# Designing a minibinder against a DUF2490 domain-containing protein

The surface covered by this binder belonged to a DUF2490 domain-containing protein from Schleiferiaceae. It comprised a sheet of strands rich in phenylalanine, the neighboring loops, and a helical stretch near the target's N-terminus. The binder, a 92-residue minibinder, lay across it with an opening loop, a short first helix and a long second helix.

Target sequence: MKILKVLFLMLQSGILLSQITKNVRNEPAIWGGYISSIKVSDRISVWNDLHYVPESFFIYRTGLSWHFTPQVVGTAGYAFLNAAPRVDGLLARSEHRPWGQLVFNFKIGEAAQFNHRIRYDYRIRQSVFAGEIHNHSWTAYHRLRFMSSLRFPLVGRSLGDYKPFFSVNNEILFNFGKNIVWNYFDQNRSWINLGYQLPYATVQFGYMLRWVQGQTPGDVTNYHTALLWITHVIDTRKAKTDKKPENELLHREP

Starting binder sequence: LDLSDFGFYLDDEFLKFFADGDISDDDLDDFLDVMIARKSALFSYVLKLQANPGMTQAERDAAKAEYDKIMAAAREKFKALAEREKERKAKR

The predicted pose of the binder on its target:
Amino acid sequence: MKILKVLFLMLQSGILLSQITKNVRNEPAIWGGYISSIKVSDRISVWNDLHYVPESFFIYRTGLSWHFTPQVVGTAGYAFLNAAPRVDGLLARSEHRPWGQLVFNFKIGEAAQFNHRIRYDYRIRQSVFAGEIHNHSWTAYHRLRFMSSLRFPLVGRSLGDYKPFFSVNNEILFNFGKNIVWNYFDQNRSWINLGYQLPYATVQFGYMLRWVQGQTPGDVTNYHTALLWITHVIDTRKAKTDKKPENELLHREP
Amino acid sequence: LDLSDFGFYLDDEFLKFFADGDISDDDLDDFLDVMIARKSALFSYVLKLQANPGMTQAERDAAKAEYDKIMAAAREKFKALAEREKERKAKR
């Protein structure tokens, strides 16, 4: 019952989008990602991530995480993003991004793990006017993101170290605030990952359908995106431990 | 659309519900129903606004009122769920 509800939670946004989408442009993409979390006390971790999508963006993100419980982690921090120009010959744009998130992690039986993330982005992006960057002009946008993820073991009856896993995932991104007049929908991301769990790291290969709102209502670009993501959890509290840090499963990216 | 349209996700009752990480299977199942209802309502509302930029203010107000009605119902379901979970935790 719960697994079917989670799958429906992930699929409902795609169903709704298909009903109002008029034109879809398909593009290939590649997404490389590295995430690290450095646990420095029972309650505090340092978050870092780096993502590169050629011809689209580069982002470095850092923050401080507070572990309310093993299942609930809040993070707040700052990110820097450099966005590729829309057309060859135009300039790349910079973005400063204060951000925060809450991540909730639930076990479903012994076999599966459900993850839900709410993230807020305050995006302060360089303005481009008549093909030129206005270095003294910055436009701020508010964005909320809602992610759901379900991870299954491929071997045995539970997730664990030295085991492959499979995941299904969805994230919907909404713009809001005074500078948003019509394009409240930003993106819908649906992806699957095949991954391998190590004691302090996870390697994932995946495929994402990244639906990005175009310049006109009903126009969407779908980026068929190959994913390579590495998550690294470092625990500085204990020099010799074979115990997996409890927050490793909370660090899904994007 | 503004931050108050997401206020339910950001209030103290929501955070307290998850604060100790001890949630019964039945309450997690009911919470998933609440999540599905809220996501459906929010996304339908956002897409209606976006797909119909020529809506009059009266039409926008009606769409907002329908959204608020659905979200209020979902909020009441969550309050009942949270109270049941609080009572369960008081007995453990």
């Amino acid at each position: 019952m719960k697994i079917l509800k989670v799958l429906f939670l992930m699929l409902q946004s795609g169903i709704l989008l298909s009903q109002i989408t008029k034109n879809v442009r398909n593009e290939p993409a590649i997404w490389g990602g590295y995430i690290s979390s450095i646990k420095v006390s029972d309650r505090i971790s340092v978050w870092n991530d780096l993502h590169y999508v050629p011809e689209s963006f580069f982002i470095y993100r850092t923050g401080l995480s507070w572990h309310f419980t093993p299942q609930v982690v809040g993070t707040a921090g700052y990110a820097f993003l450099n966005a590729a120009p829309r057309v060859d010959g135009l300039l790349a744009r910079s973005e400063h991004r204060p951000w925060g998130q809450l991540v909730f992690n639930f076990k479903i039986g012994e076999a599966a793990q459900f993850n839900h993330r709410i993230r807020y982005d305050y995006r302060i992006r360089q303005s481009v006017f008549a093909g030129e960057i206005h270095n003294h002009s910055w436009t701020a946008y508010h964005r909320l993101r809602f992610m759901s993820s379900l991870r299954f073991p491929l071997v045995g009856r539970s997730l664990g170290d030295y085991k492959p896993f499979f995941s299904v995932n969805n994230e919907i991104l909404f713009n809001f605030g005074k500078n948003i007049v019509w394009n409240y929908f930003d993106q819908n991301r649906s992806w699957i990952n095949l991954g391998y769990q190590l004691p302090y790291a996870t390697v994932q290969f995946g495929y994402m359908l990244r639906w990005v709102q175009g310049q006109t209502p009903g126009d969407v670009t779908n980026y068929h995106t190959a994913l390579l993501w590495i998550t690294h959890v470092i625990d500085t509290r204990k020099a010799k431990t074979d115990k997996k840090p409890e927050n490793e499963l909370l660090h899904r990216e994007p | 659309l503004d931050l108050s349209d997401f206020g339910f996700y950001l209030d103290d009752e929501f955070l307290k519900f998850f604060a100790d990480g001890d949630i019964s299977d039945d309450d997690l199942d009911d919470f998933l129903d609440v999540m599905i209802a809220r996501k459906s309502a929010l996304f339908s509302y956002v897409l209606k606004l976006q797909a119909n930029p020529g809506m009059t203010q009266a039409e926008r107000d009606a769409a907002k009122a329908e959204y608020d009605k659905i979200m209020a119902a979902a909020r009441e379901k969550f309050k009942a769920l949270a109270e049941r979970e609080k009572e369960r935790k008081a007995k453990r």

All structures and binding outcomes described here were computed, and none was measured. In each round, a mutation was made in the current lead, initially the starting design, and the result was compared with that lead.

## Round 1: A19Q

The A19Q mutation left the ranking about the same. In the loop after the binder's first helix, alanine had only grazed the target's F68 and T69, and glutamine grazed T69 alone. The longer, polar side chain found no firm partner, and the starting design remained the current lead.

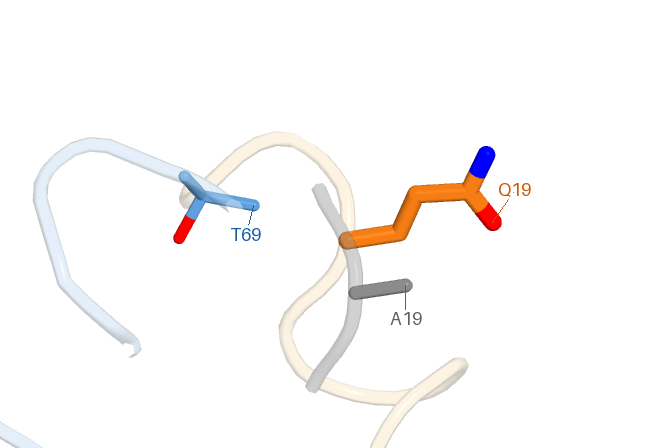
A19Q beside the target's T69, with the old side chain in gray, the new one in orange and the target in blue. Throughout, dashed lines are the polar contacts of just the one model drawn; a bond that most other predictions lack is treated as absent in the text.

## Round 2: K39Y

With K39Y, the design came out ahead in the prediction. Lysine, on the binder's second helix, had rested against the target's L9 and Q12 and formed hydrogen bonds to N170 and the backbone of L9. Tyrosine gave up those bonds but stayed against L9, reached H116 and F146 on the sheet, and hydrogen-bonded to H116.

An aromatic ring with a polar tip probably suited this mostly nonpolar site better than a flexible, charged chain. Elsewhere, the binder's L10 and L15 gained contact with the target's L102 and F68, respectively, although some other contacts lapsed. The mutant became the current lead.

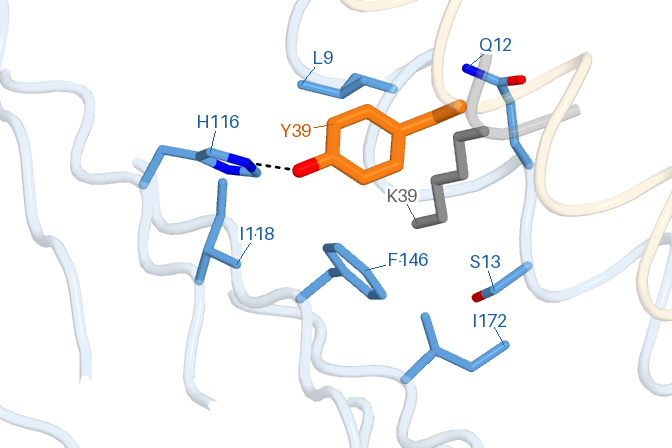
K39Y among the target's L9, Q12, H116 and F146.

## Round 3: Y39I

Y39I ranked worse. Isoleucine retained the contact with the target's L9 but lost H116 and F146, along with the hydrogen bond. Since tyrosine outranked both lysine and isoleucine, nonpolar character alone seemed insufficient. Its advantage may have come from the ring's reach, the hydroxyl group or both, and Y39 was kept.

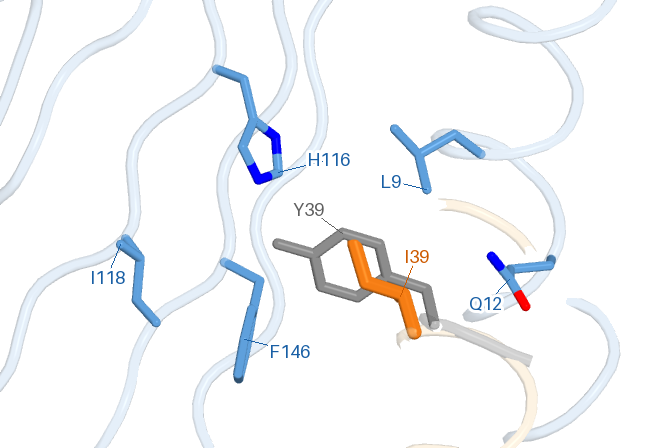
Y39I with the target's L9, H116 and F146.

## Round 4: T56S

The prediction was essentially unchanged by T56S. Neither residue made a lasting contact with the target from this binder loop, so removing a methyl group plausibly mattered little. The mutation was not retained.

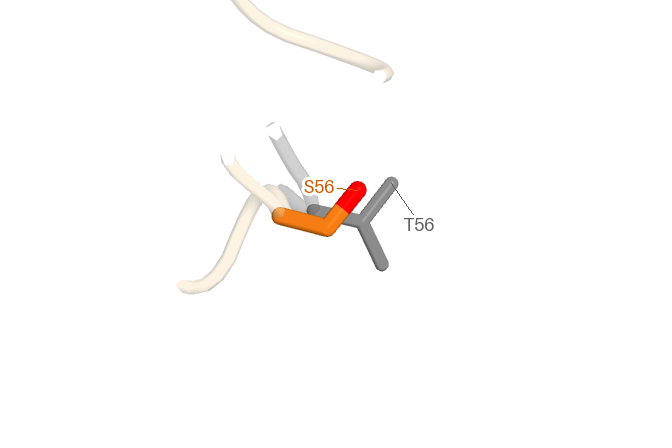
T56S, with no target residue near enough to be shown.

## Round 5: L28F

L28F came out about level with the current lead. Leucine, early in the second helix, had lain against the target's K2 and F106. Phenylalanine preserved both contacts and extended to I108, while the binder's L10 lost touch with the target's L102. The site evidently accepted either hydrophobic side chain, but the added contact brought no clear benefit, and leucine stayed.

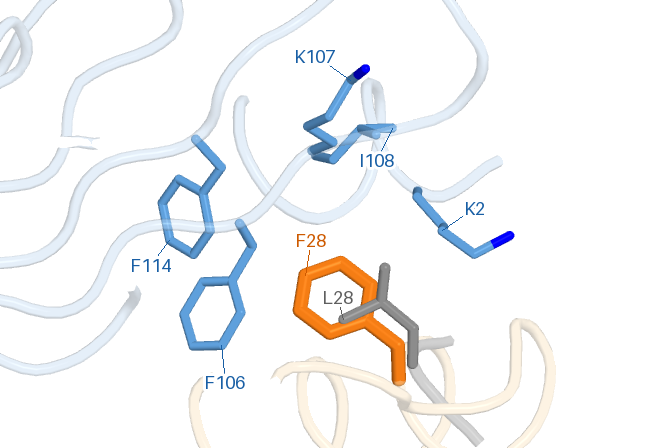
L28F near the target's K2, F106 and I108.

## Round 6: Q50L

The predicted effect of Q50L was negative. Glutamine, far along the second helix, had nestled against the target's I20, W182 and F185. It had also formed hydrogen bonds to Q213 and to the backbone of Y184 and F185.

Leucine touched I20 and Y184 but could supply none of those bonds. Exposed loop backbone offers polar partners even among aromatic side chains, which probably explained why the amide was preferred. Q50 was kept.

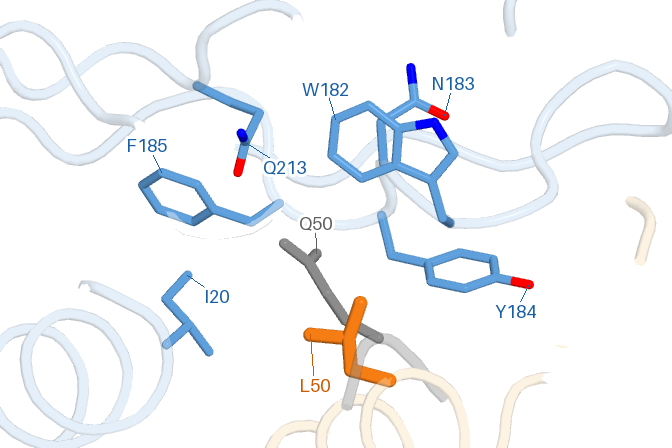
Q50L beside the target's I20, W182, Y184, F185 and Q213.

## Round 7: E13D

E13D made no appreciable difference to the ranking. It shortened a side chain on the first helix while preserving its negative charge, and neither version steadily engaged the target. The current lead was unchanged.

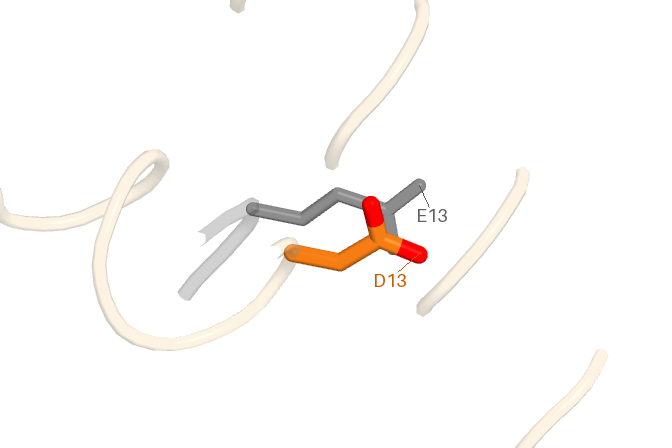
E13D, with no target residue within drawing distance.

## Round 8: L47H

After L47H, the design ranked much as before. In the current lead, this second-helix leucine leaned against the target's Q19, and histidine did likewise. A polar neighbor such as glutamine could plausibly accommodate either residue. Contacts shifted around the binder's opening loop with no net advantage, and L47 remained.

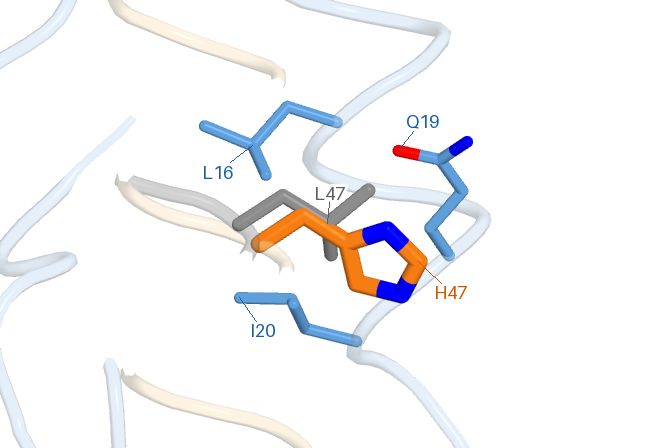
L47H near the target's L16, Q19 and I20.

## Round 9: S24A

S24A ranked better. Neither serine nor alanine, in the loop just before the second helix, made a steady contact with the target. The differences lay elsewhere: the binder's F6, F14 and V46 gained contact with the target's F176, V72 and Y184, respectively, while its L3, Y9 and L42 each lost a partner.

A change in the loop's preferred shape might have reseated the binder, but the contacts did not establish a cause. The design carrying K39Y/S24A became the current lead.

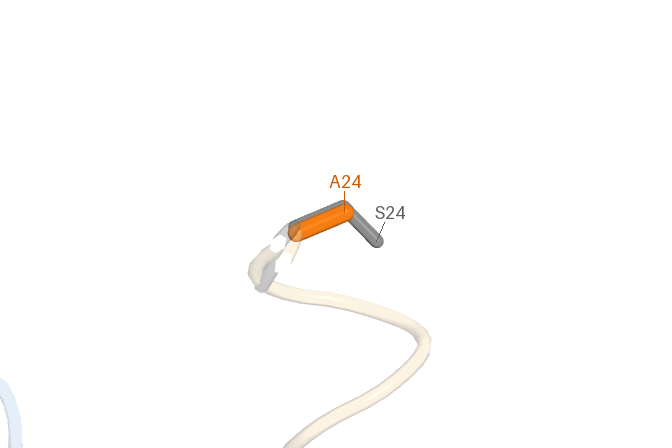
S24A, with no target residue close enough to appear.

## Round 10: D33P

D33P came out behind in the prediction. Aspartate, on the second helix, had formed a salt bridge with the target's K5, whereas proline only brushed that lysine. Loss of the charge pair was a likely cause. Proline also lacks the backbone NH needed for helical hydrogen bonding, which may have added a penalty. D33 was kept.

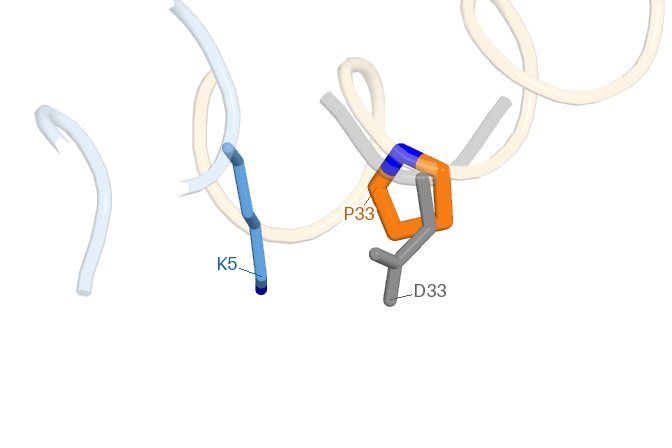
D33P next to the target's K5.

## Round 11: F31W

Under F31W, the design ranked worse. From the second helix, phenylalanine had sat against the target's F104 and F106. Tryptophan held F106 but exchanged F104 for F114, and the binder's L10 and F14 lost contacts with the sheet. The larger ring system may have disturbed the fit of this aromatic cluster, so the current lead retained F31.

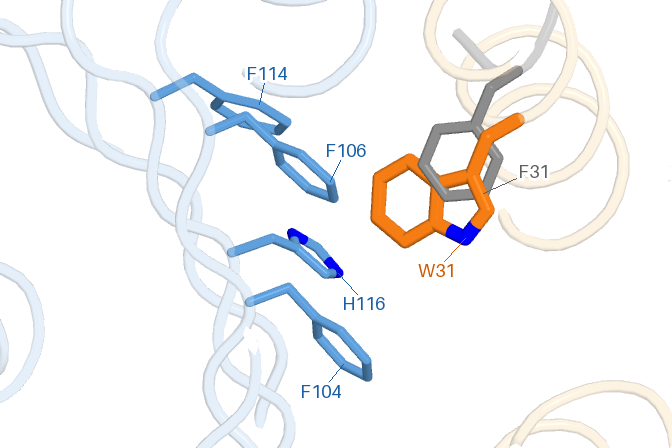
F31W among the target's F104, F106 and F114.

## Round 12: M35Y

For M35Y, the predicted effect was negative. Methionine, one helical turn before Y39, had fitted among the target's L9, F104, F114 and H116. Tyrosine kept L9 and H116, even hydrogen-bonding to the histidine, but lost both phenylalanines. The binder's L10, F14 and L15 also lost contacts.

A flexible, nonpolar chain probably filled this space better than a rigid ring. Tyrosine bonded to H116 had accompanied an improvement at position 39, so the bond alone was a poor guide. M35 stayed.

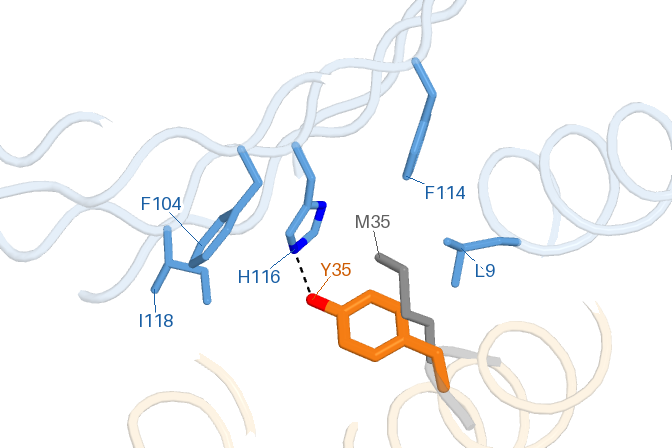
M35Y with the target's L9, F104, F114 and H116.

## Round 13: S44H

The ranking held roughly steady with S44H. Serine, on the second helix, had scarcely reached the target's L16, while the larger histidine rested against it. As at position 28, extra contact did not translate into a predicted gain, and the mutation was not carried forward.

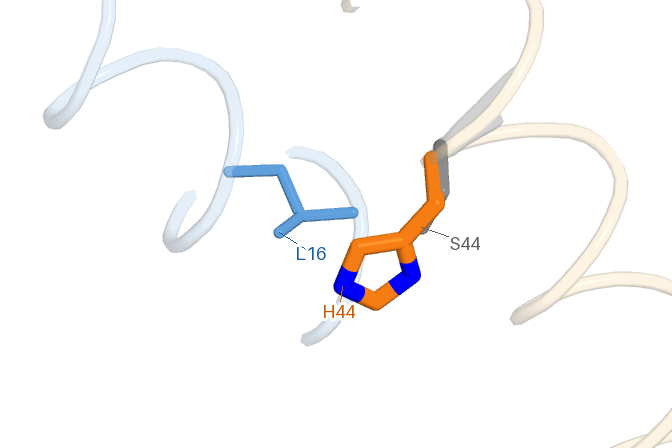
S44H beside the target's L16.

## Round 14: D33W

D33W ranked worse than the current lead. Tryptophan gave up aspartate's salt bridge to the target's K5 and made only a glancing contact with L9. Unlike proline, tryptophan is readily accommodated in a helix, so the lost charge pair was the simplest explanation common to both substitutions. D33 was again retained.

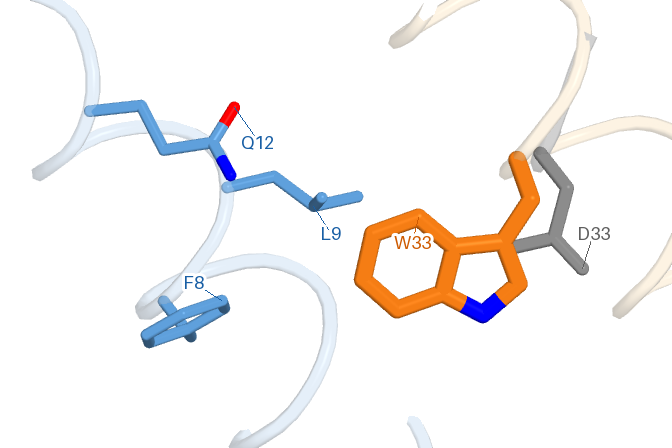
D33W near the target's F8, L9 and Q12, with the old binder superimposed on the new pose.

## Round 15: V46I

V46I put the design behind in the prediction. Valine, on the second helix, had touched the target's F174 and Y184, but isoleucine reached only F174. The binder's L10, F14 and L15 also lost contacts at the far side of the interface. One additional carbon may have been enough to shift a close fit, and valine was kept.

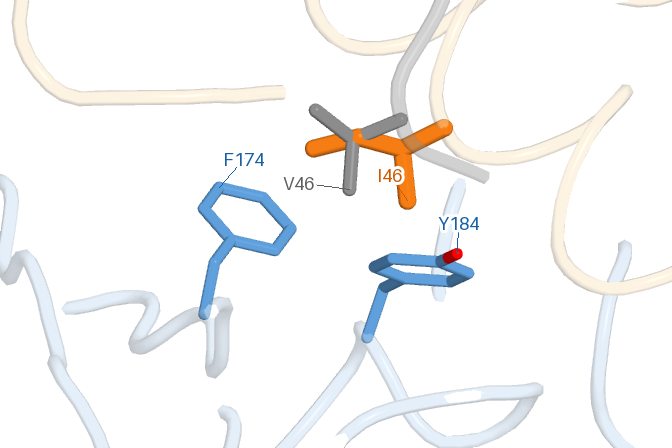
V46I with the target's F174 and Y184.

## Round 16: L1A

The predicted effect of L1A was negative. Leucine, at the start of the binder's opening loop, had lain against the target's Y184. Alanine made a backbone hydrogen bond to that residue but lost the side-chain packing, and the binder's L3 parted from the target's F176. The hydrophobic contact probably helped hold this end of the chain in place. L1 remained.

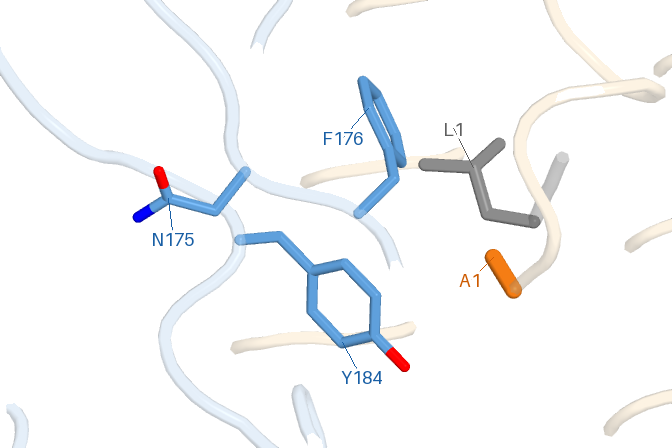
L1A near the target's F176 and Y184.

## The final design

The best design overall was K39Y/S24A, from round 9. It ranked better than the starting design, and its interface was predicted with confidence.

Final binder sequence: LDLSDFGFYLDDEFLKFFADGDIADDDLDDFLDVMIARYSALFSYVLKLQANPGMTQAERDAAKAEYDKIMAAAREKFKALAEREKERKAKR

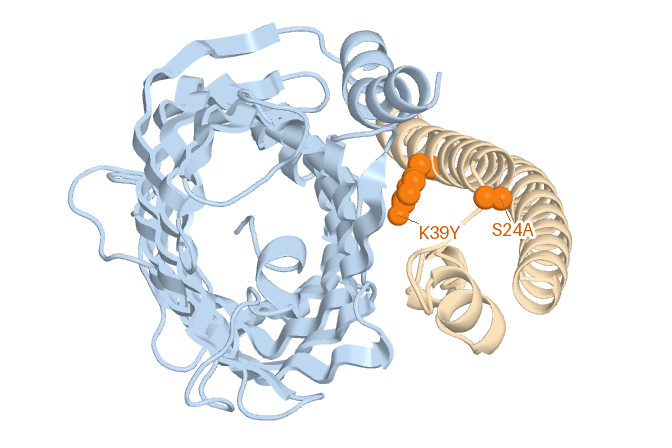
The final complex, with the target in pale blue, the binder in pale orange and the side chains changed by K39Y/S24A as orange spheres.

## What the target wanted from a binder

The predictions favored a broad hydrophobic face with closely fitted side chains. On the binder, these included phenylalanine at 31 against the target's F104 and F106, flexible methionine at 35, and valine at 46 and leucine at 1 against the target's Y184. The binder's L3, F6, L10, F14, L15, F18, L32, I36 and F43 supplied much of the remaining packing, although they were never varied.

Polar groups were favored where they had specific partners: the binder's Y39 with the target's H116, its Q50 with Q213 and the backbone of Y184 and F185, and its acidic D33 with K5. Alanine was preferred to serine at binder position 24 for reasons that remained unclear, while positions 13, 19, 28, 44, 47 and 56 tolerated the substitutions tried.

The predictions argued against bulkier replacements at 31, 35 and 46, trimming the side chains at 1 and 39, and exchanging the charge at 33 or the amide at 50 for a nonpolar group.